A histidine on a helix of the target, a PqqD family protein from Eubacteriales, lay among aromatic side chains from the framework and third complementarity-determining region (CDR3) of the starting nanobody. All structures were computed, and each outcome reflects a prediction of interface quality, not a measurement.

Target sequence: MIFNKVENSYIGLLREETDGTRLFYPRAHSKPHFMNKTVYEIWDLIDNRSAQEIVNILKHKYPGVSEQRLLNDVNHTIAYLLNLEMIREVK

Starting nanobody: EVQLVESGGGLVQPGGSLRLSCAASGYTSSNFLFGWYRQAPGKGREFVAAITSGGRTLYADSVKGRFTISRDNSKNTVYLQMNSLRAEDTAVYYCAAIGYGSYDFDYWGQGTQVTVSS

In silico complex, binder last:
């Protein structure tokens, strides 16, 4: 599966807060949401990429983190963003 | 406030099938994201599958084509149909849920053992 961002899927500022979190409002949902640093980094890499392609990029940035842990984090974030309708499967 | 109870685990031969259920009780929302994770002895917890509130599904490559996640919102229940089981699928399977507005799984079940052995 390959994923991409859904255009106009959120409202608000993705301004980084002091602790590295970012505030946004998904259009499909009315509540404010926060992205921690991990979620934002993965979301930023969702650009016609598969989960494995994102993991391959992150391995270089985080060489001390196991591939299984990165894959878990990436799949979790993809499921989370799919649930908020902020990303979609491309195919 | 939300409790998750898994059932349906057991001992099965390679090539067999099992259906896991995850009953959610307490306050739930149609917006909840549900997932299945598994943990084999001596390994970390591994993502298996997720289903969104809108019914979209995501699978780990290791189970795609063999496992099917589904949900019945009228019963607050999530299922994992596991077909063509292999020894490598032996693990404790956990149901997990994310409440609305949260990133991390807020709720986890106690787990159900699946053992695939000849």
């Amino acid at each position: 599966m390959i994923f991409n961002k859904v255009e106009n899927s959120y409202i608000g500022l993705l301004r980084e807060e002091t602790d590295g979190t970012r505030l946004f409002y998904p259009r499909a949902h009315s509540k404010p949401h926060f992205m921690n640093k991990t979620v934002y980094e993965i979301w930023d890499l969702i650009d016609n990429r598969s989960a494995q392609e994102i993991v391959n990029i992150l391995k270089h940035k985080y060489p001390g983190v196991s591939e299984q842990r990165l894959l878990n984090d990436v799949n979790h974030t993809i499921a989370y963003l799919l649930n908020l309708e902020m990303i979609r499967e491309v195919k | 406030e939300v409790q998750l109870v898994e059932s349906g685990g057991g001992l099965v031969q390679p090539g067999g099938s099992l259906r896991l259920s995850c009953a959610a009780s307490g306050y739930t929302s149609s917006n909840f994201l549900f997932g299945w994770y598994r943990q084999a002895p001596g390994k970390g917890r591994e993502f298996v599958a997720a289903i969104t509130s809108g019914g979209r599904t995501l699978y780990a490559d290791s189970v795609k084509g063999r496992f099917t996640i589904s949900r019945d919102n009228s019963k607050n229940t999530v299922y994992l149909q596991m077909n063509s089981l292999r020894a490598e699928d032996t693990a404790v399977y956990y149901c997990a849920a994310i409440g609305y507005g949260s990133y991390d799984f807020d709720y986890w079940g106690q787990g159900t053992q699946v053992t695939v052995s000849s």

Numbering runs sequentially along each chain and follows no antibody scheme. Each mutant was made from the template, meaning the best nanobody so far.

## Mutant 1: position 103

Tyrosine 103 in CDR3 was mutated to glutamate. The tyrosine had packed against target Val39, His76, Thr77 and Tyr80, hydrogen bonding to Thr77 and, through its backbone, to His76. The consequence was weaker predicted binding. No reliable pose emerged, but a charged carboxylate probably suited this partly hydrophobic pocket poorly.

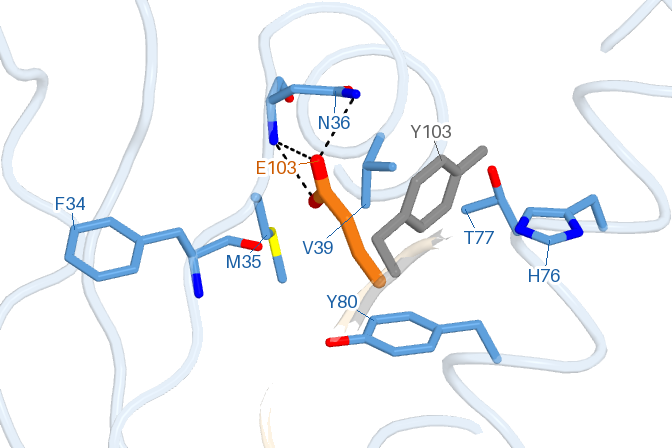
Tyrosine 103 (gray) to glutamate (orange), with target residues including Val39, His76, Thr77 and Tyr80 in blue. Only one of the repeated predictions is pictured each time, with dashes for its possible hydrogen bonds; the text counts only contacts that most of the models share.

## Mutant 2: position 100

Tyrosine 100 in CDR3 was mutated to phenylalanine. It had contacted target His29, Lys31 and His33 and hydrogen bonded to the backbone of Ser30 and Lys31. Modelled binding was reduced. The pose was uncertain, but because only the hydroxyl was removed, its bonds to this target loop likely mattered.

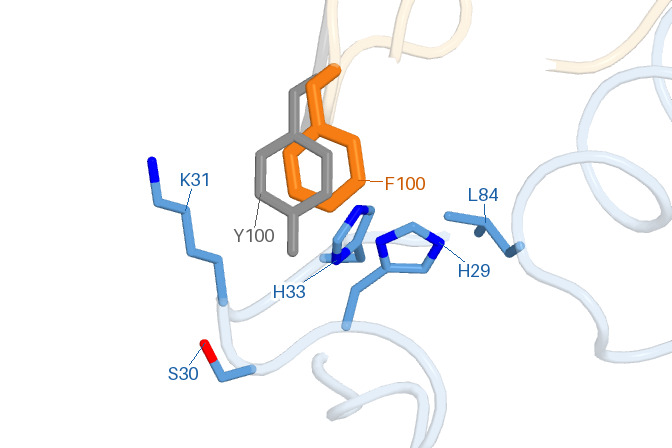
Tyrosine 100 to phenylalanine, beside target His29, Ser30, Lys31 and His33.

## Mutant 3: position 103

Tyrosine 103, seated among target Val39, His76, Thr77 and Tyr80, was mutated to leucine. In the prediction, this appeared to compromise binding severely. The nanobody could not be placed with confidence, and hydrophobicity alone seemed no substitute for the ring and hydroxyl.

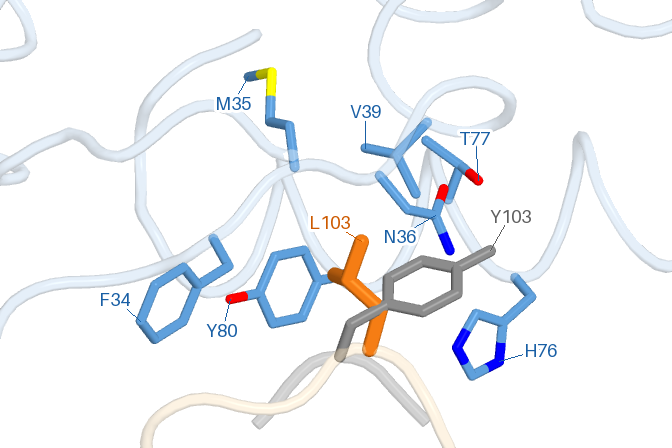
Tyrosine 103 to leucine, near target Val39, His76, Thr77 and Tyr80.

## Mutant 4: position 33

Leucine 33 in CDR1, which rested on target Ala79 and Asn83, was mutated to methionine. The prediction was reduced binding. No dependable structure resulted, though a compact, branched side chain may have fitted this helix surface better than a longer, flexible one.

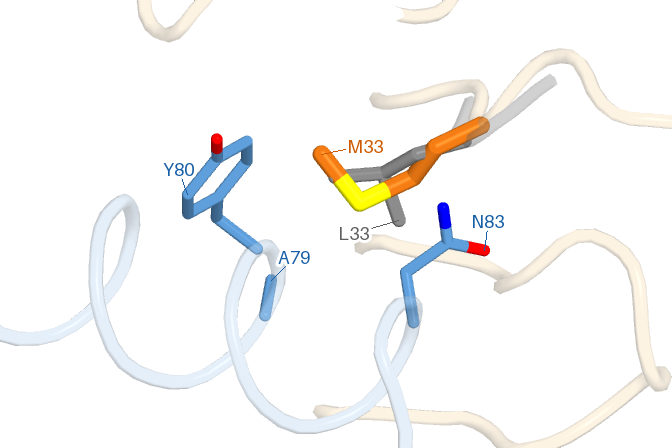
Leucine 33 to methionine, facing target Ala79, Tyr80 and Asn83.

## Mutant 5: position 58

Leucine 58 in CDR2, which lay against target Asn75, Ile78 and Ala79, was mutated to phenylalanine. The result was much weaker predicted binding. The pose was unresolved, and the rigid ring may have been too bulky to sit against the helix.

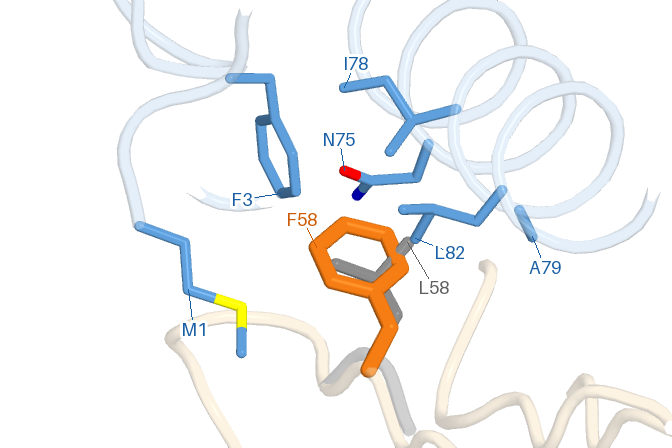
Leucine 58 to phenylalanine, beside target Asn75, Ile78, Ala79 and Leu82.

## Mutant 6: position 103

Tyrosine 103, which occupied the pocket by target Val39 and Tyr80 and bonded to Thr77, was mutated to tryptophan. Computed binding fell sharply. There was no trustworthy pose, but the larger indole plausibly neither fitted the pocket nor reproduced the hydroxyl's bond.

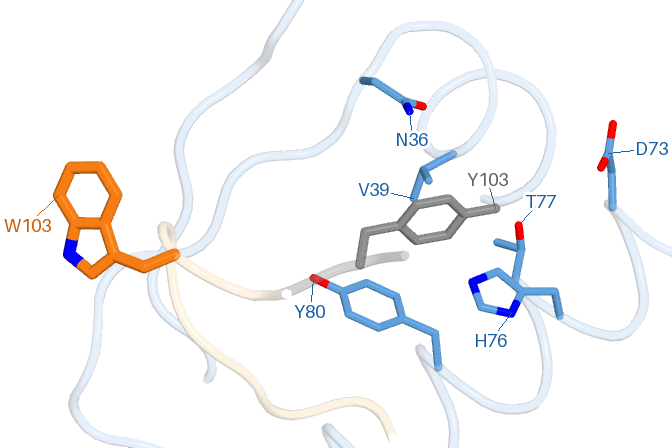
Tyrosine 103 to tryptophan, laid onto the template's pose, with target Val39, His76, Thr77 and Tyr80.

## Mutant 7: position 53

Serine 53 in CDR2 was mutated to histidine. Both its backbone and its side chain had hydrogen bonded to target Asn83. The mutation appeared to boost predicted binding, and this mutant became the template. Binder His53 kept the backbone bond, while its ring packed against Asn83 and bonded to that residue's backbone. The gain probably came from adding contact surface while retaining polar character.

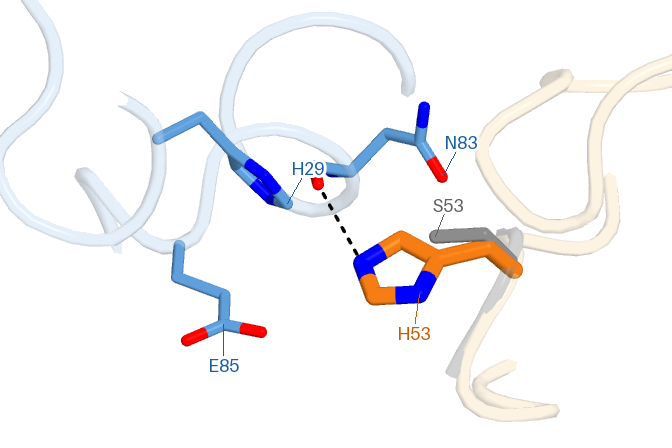
Serine 53 to histidine, near target His29, Asn83 and Glu85.

## Mutant 8: position 58

Leucine 58, now touching target Met1 as well as Asn75, Ile78 and Ala79, was mutated to asparagine. The prediction was a large loss of binding. No pose was reliable, but an amide of similar size likely made a poor partner for this mostly nonpolar patch.

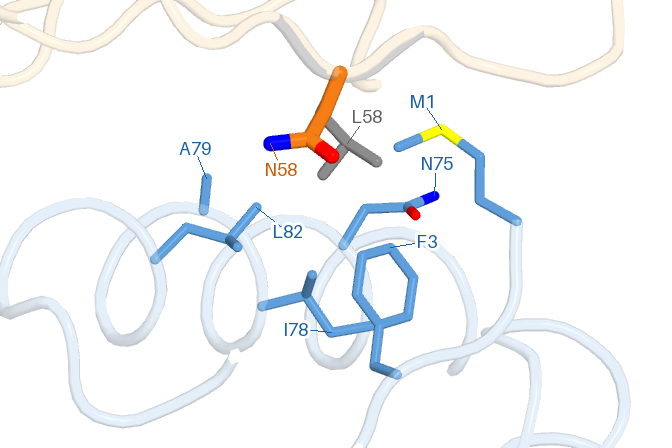
Leucine 58 to asparagine, laid onto the template's pose, with target Met1, Asn75, Ile78 and Ala79.

## Mutant 9: position 103

Tyrosine 103 was mutated to phenylalanine, removing the hydroxyl that bonded to target Thr77. Predicted binding weakened as a consequence. The ring still met target Val39, His76 and Tyr80, and the backbone bond to His76 survived, but all contact with Thr77 disappeared. This suggested that the hydroxyl contributed beyond the ring's packing.

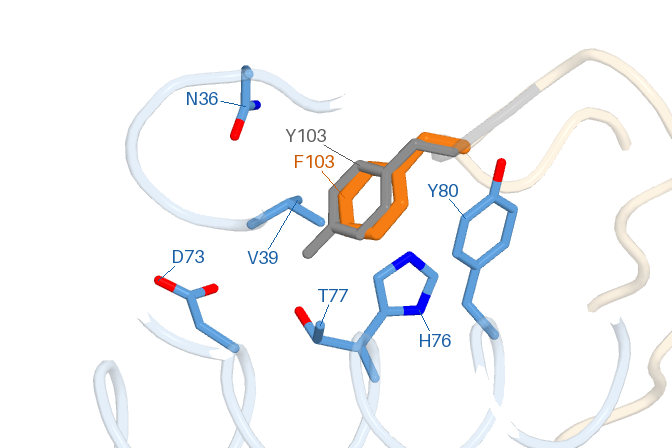
Tyrosine 103 to phenylalanine, among target Val39, His76, Thr77 and Tyr80.

## Mutant 10: position 52

Threonine 52 in CDR2, which abutted target Leu82 and Asn83, was mutated to glutamine. Modelled binding was greatly reduced. The complex was too uncertain to interpret, although the helix end may have left no room for a longer side chain.

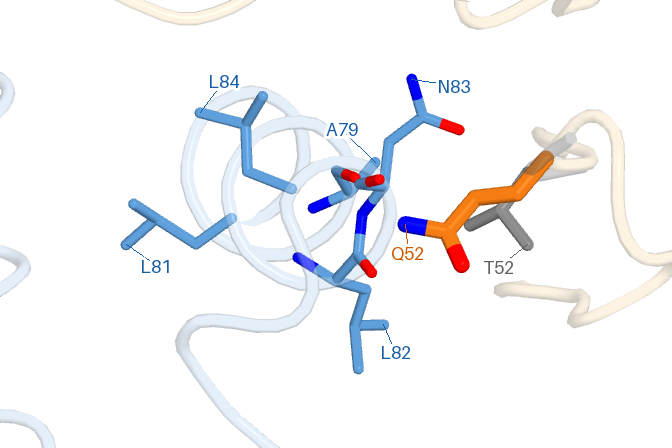
Threonine 52 to glutamine, laid onto the template's pose, with target Ala79, Leu82 and Asn83.

## Mutant 11: position 100

Tyrosine 100 was mutated to isoleucine. In this template it had hydrogen bonded to target His29 and packed against His29, Lys31 and His33. The mutation appeared to compromise computed binding. Binder Ile100 retained only the packing against His29, presumably because it lacked both the reach and the polar tip to engage the rest.

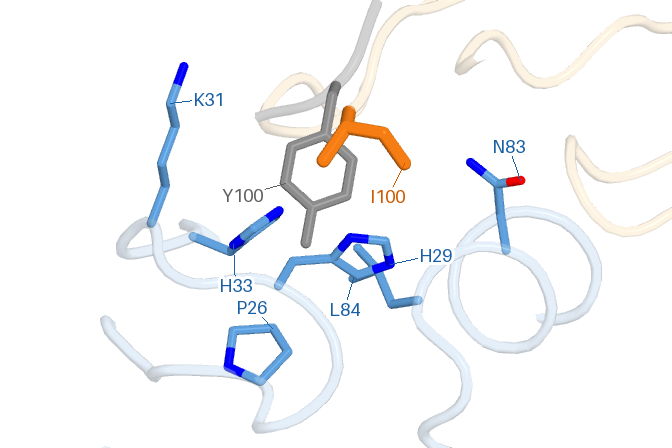
Tyrosine 100 to isoleucine, beside target His29, Lys31 and His33.

## Mutant 12: position 54

Glycine 54 in CDR2, which had no consistent contact with the target, was mutated to arginine. The prediction was enhanced binding, and the mutation joined His53 in the template. Binder Arg54 lay against target Glu85 and formed a salt bridge with it, while His53 gained a hydrogen bond to target Asn83. The long, positive side chain likely helped by reaching an acidic loop residue that glycine could not.

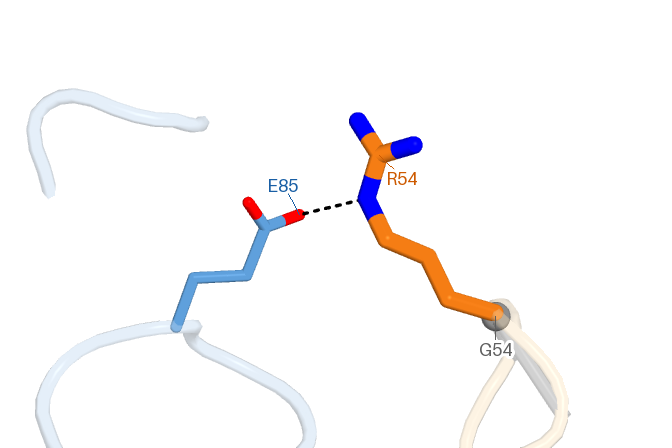
Glycine 54 to arginine, with target Glu85.

## Mutant 13: position 54

Arginine 54, paired with target Glu85, was mutated to lysine. Predicted binding was roughly preserved, and the template kept arginine. Lysine maintained both packing and salt bridge, suggesting that positive charge mattered more than the group carrying it. Elsewhere, binder Ile98 gained contact with target His76, and binder His53 lost a hydrogen bond to Glu85.

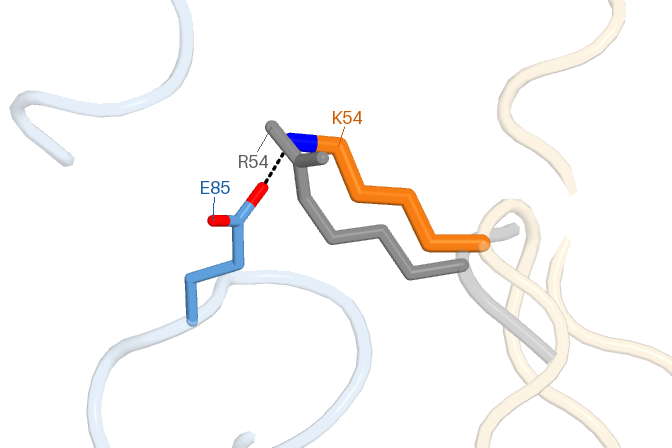
Arginine 54 to lysine, with target Glu85.

## Mutant 14: position 103

Tyrosine 103, still contacting target Val39, His76, Thr77 and Tyr80, was again mutated to leucine, now alongside binder His53 and Arg54. Computed binding was reduced. Leucine kept the backbone bond to His76 but packed against target Phe34, Met35 and Tyr80, and the backbone of binder Ser102 gained a bond to Tyr80. These contacts apparently did not make up for losing Val39 and Thr77.

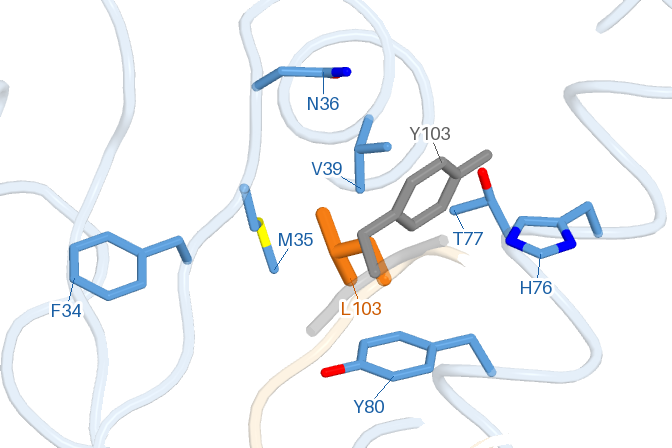
Tyrosine 103 to leucine, among target Phe34, Met35, Val39, Thr77 and Tyr80.

## Mutant 15: position 105

Phenylalanine 105 in CDR3, which leaned on target His76, was mutated to methionine. The mutation appeared about neutral for predicted binding and was not kept. Methionine made no stable target contact. Binder Gly44 and Ile98 gained contacts with target Gln68 and His76, respectively, while binder Glu46 left Gln68, His53 lost its bond to target Glu85, and Tyr103 its backbone bond to His76. Gains and losses may have balanced.

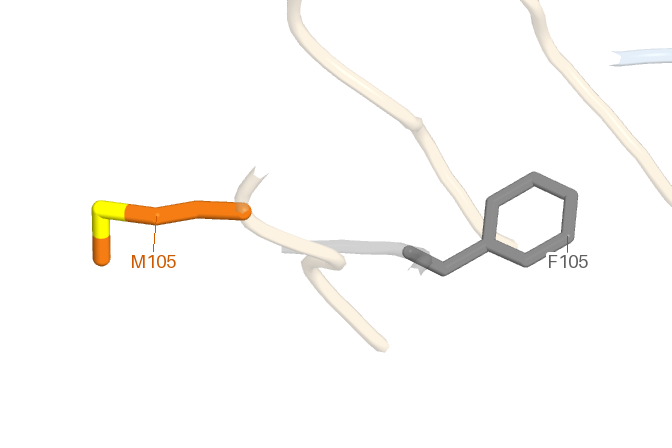
Phenylalanine 105 to methionine, with the template laid onto the new pose and no target residue close enough to draw.

## Mutant 16: position 100

Tyrosine 100, by now resting against target His29, His33 and Leu84, was mutated to tryptophan. The prediction was weaker binding. Only the His29 contact remained, so the broader ring probably matched this surface less well.

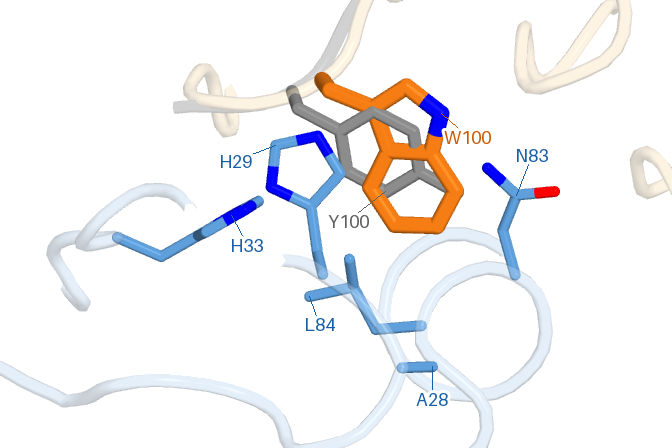
Tyrosine 100 to tryptophan, near target His29, His33 and Leu84.

## Mutant 17: position 105

Phenylalanine 105, in contact with target His76, was mutated to tryptophan. The consequence was stronger predicted binding, and the mutation was kept. Trp105 also packed against His76, and binder Tyr100 gained a hydrogen bond to target Ser30. However, binder Tyr37 and His53 lost their respective bonds to target His76 and Glu85, and binder Tyr103 no longer packed against target Thr77. The indole may have covered His76 better, but the contacts did not clearly explain the gain.

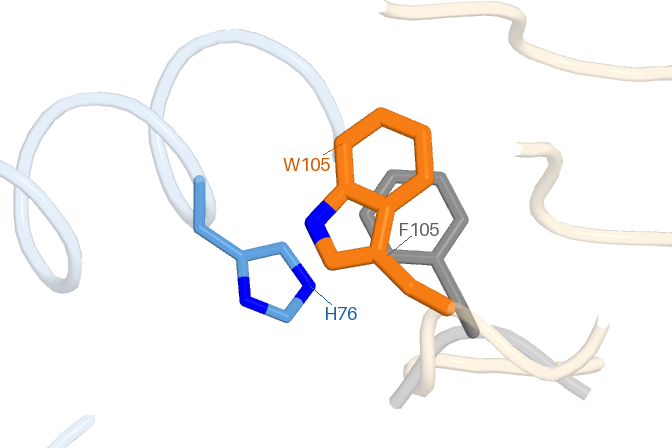
Phenylalanine 105 to tryptophan, with target His76.

## Final design and target preferences

The best design combined serine 53 to histidine, glycine 54 to arginine and phenylalanine 105 to tryptophan. It was predicted to bind far better than the starting nanobody, with a confidently modelled interface.

Final sequence: EVQLVESGGGLVQPGGSLRLSCAASGYTSSNFLFGWYRQAPGKGREFVAAITHRGRTLYADSVKGRFTISRDNSKNTVYLQMNSLRAEDTAVYYCAAIGYGSYDWDYWGQGTQVTVSS

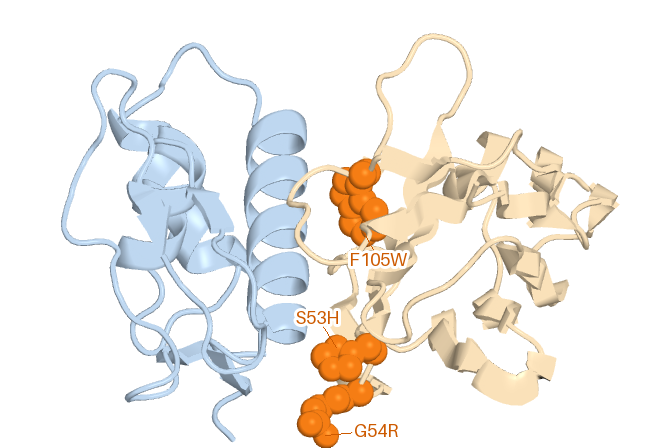
The final complex, with the target pale blue, the binder pale orange and side chains that differ from the start as orange spheres.

The predictions favored a binder that covered the target helix from Asn72 to Asn83 and reached the loops beside it. In CDR3, they preferred tyrosine at 103, with its ring against target Val39, His76 and Tyr80 and its hydroxyl at Thr77, and tyrosine at 100, along the target's His29 to Lys31 loop. Tryptophan did best at 105, against His76. In CDR2, they favored histidine at 53 for target Asn83 and a positive side chain at 54, arginine or lysine, for target Glu85.

Binder Leu33, Thr52 and Leu58 supplied compact packing along the helix and did better than the few alternatives tried. The predictions argued against longer side chains at 33 and 52, an aromatic or polar residue at 58, and replacing Tyr100 or Tyr103, even with another aromatic residue.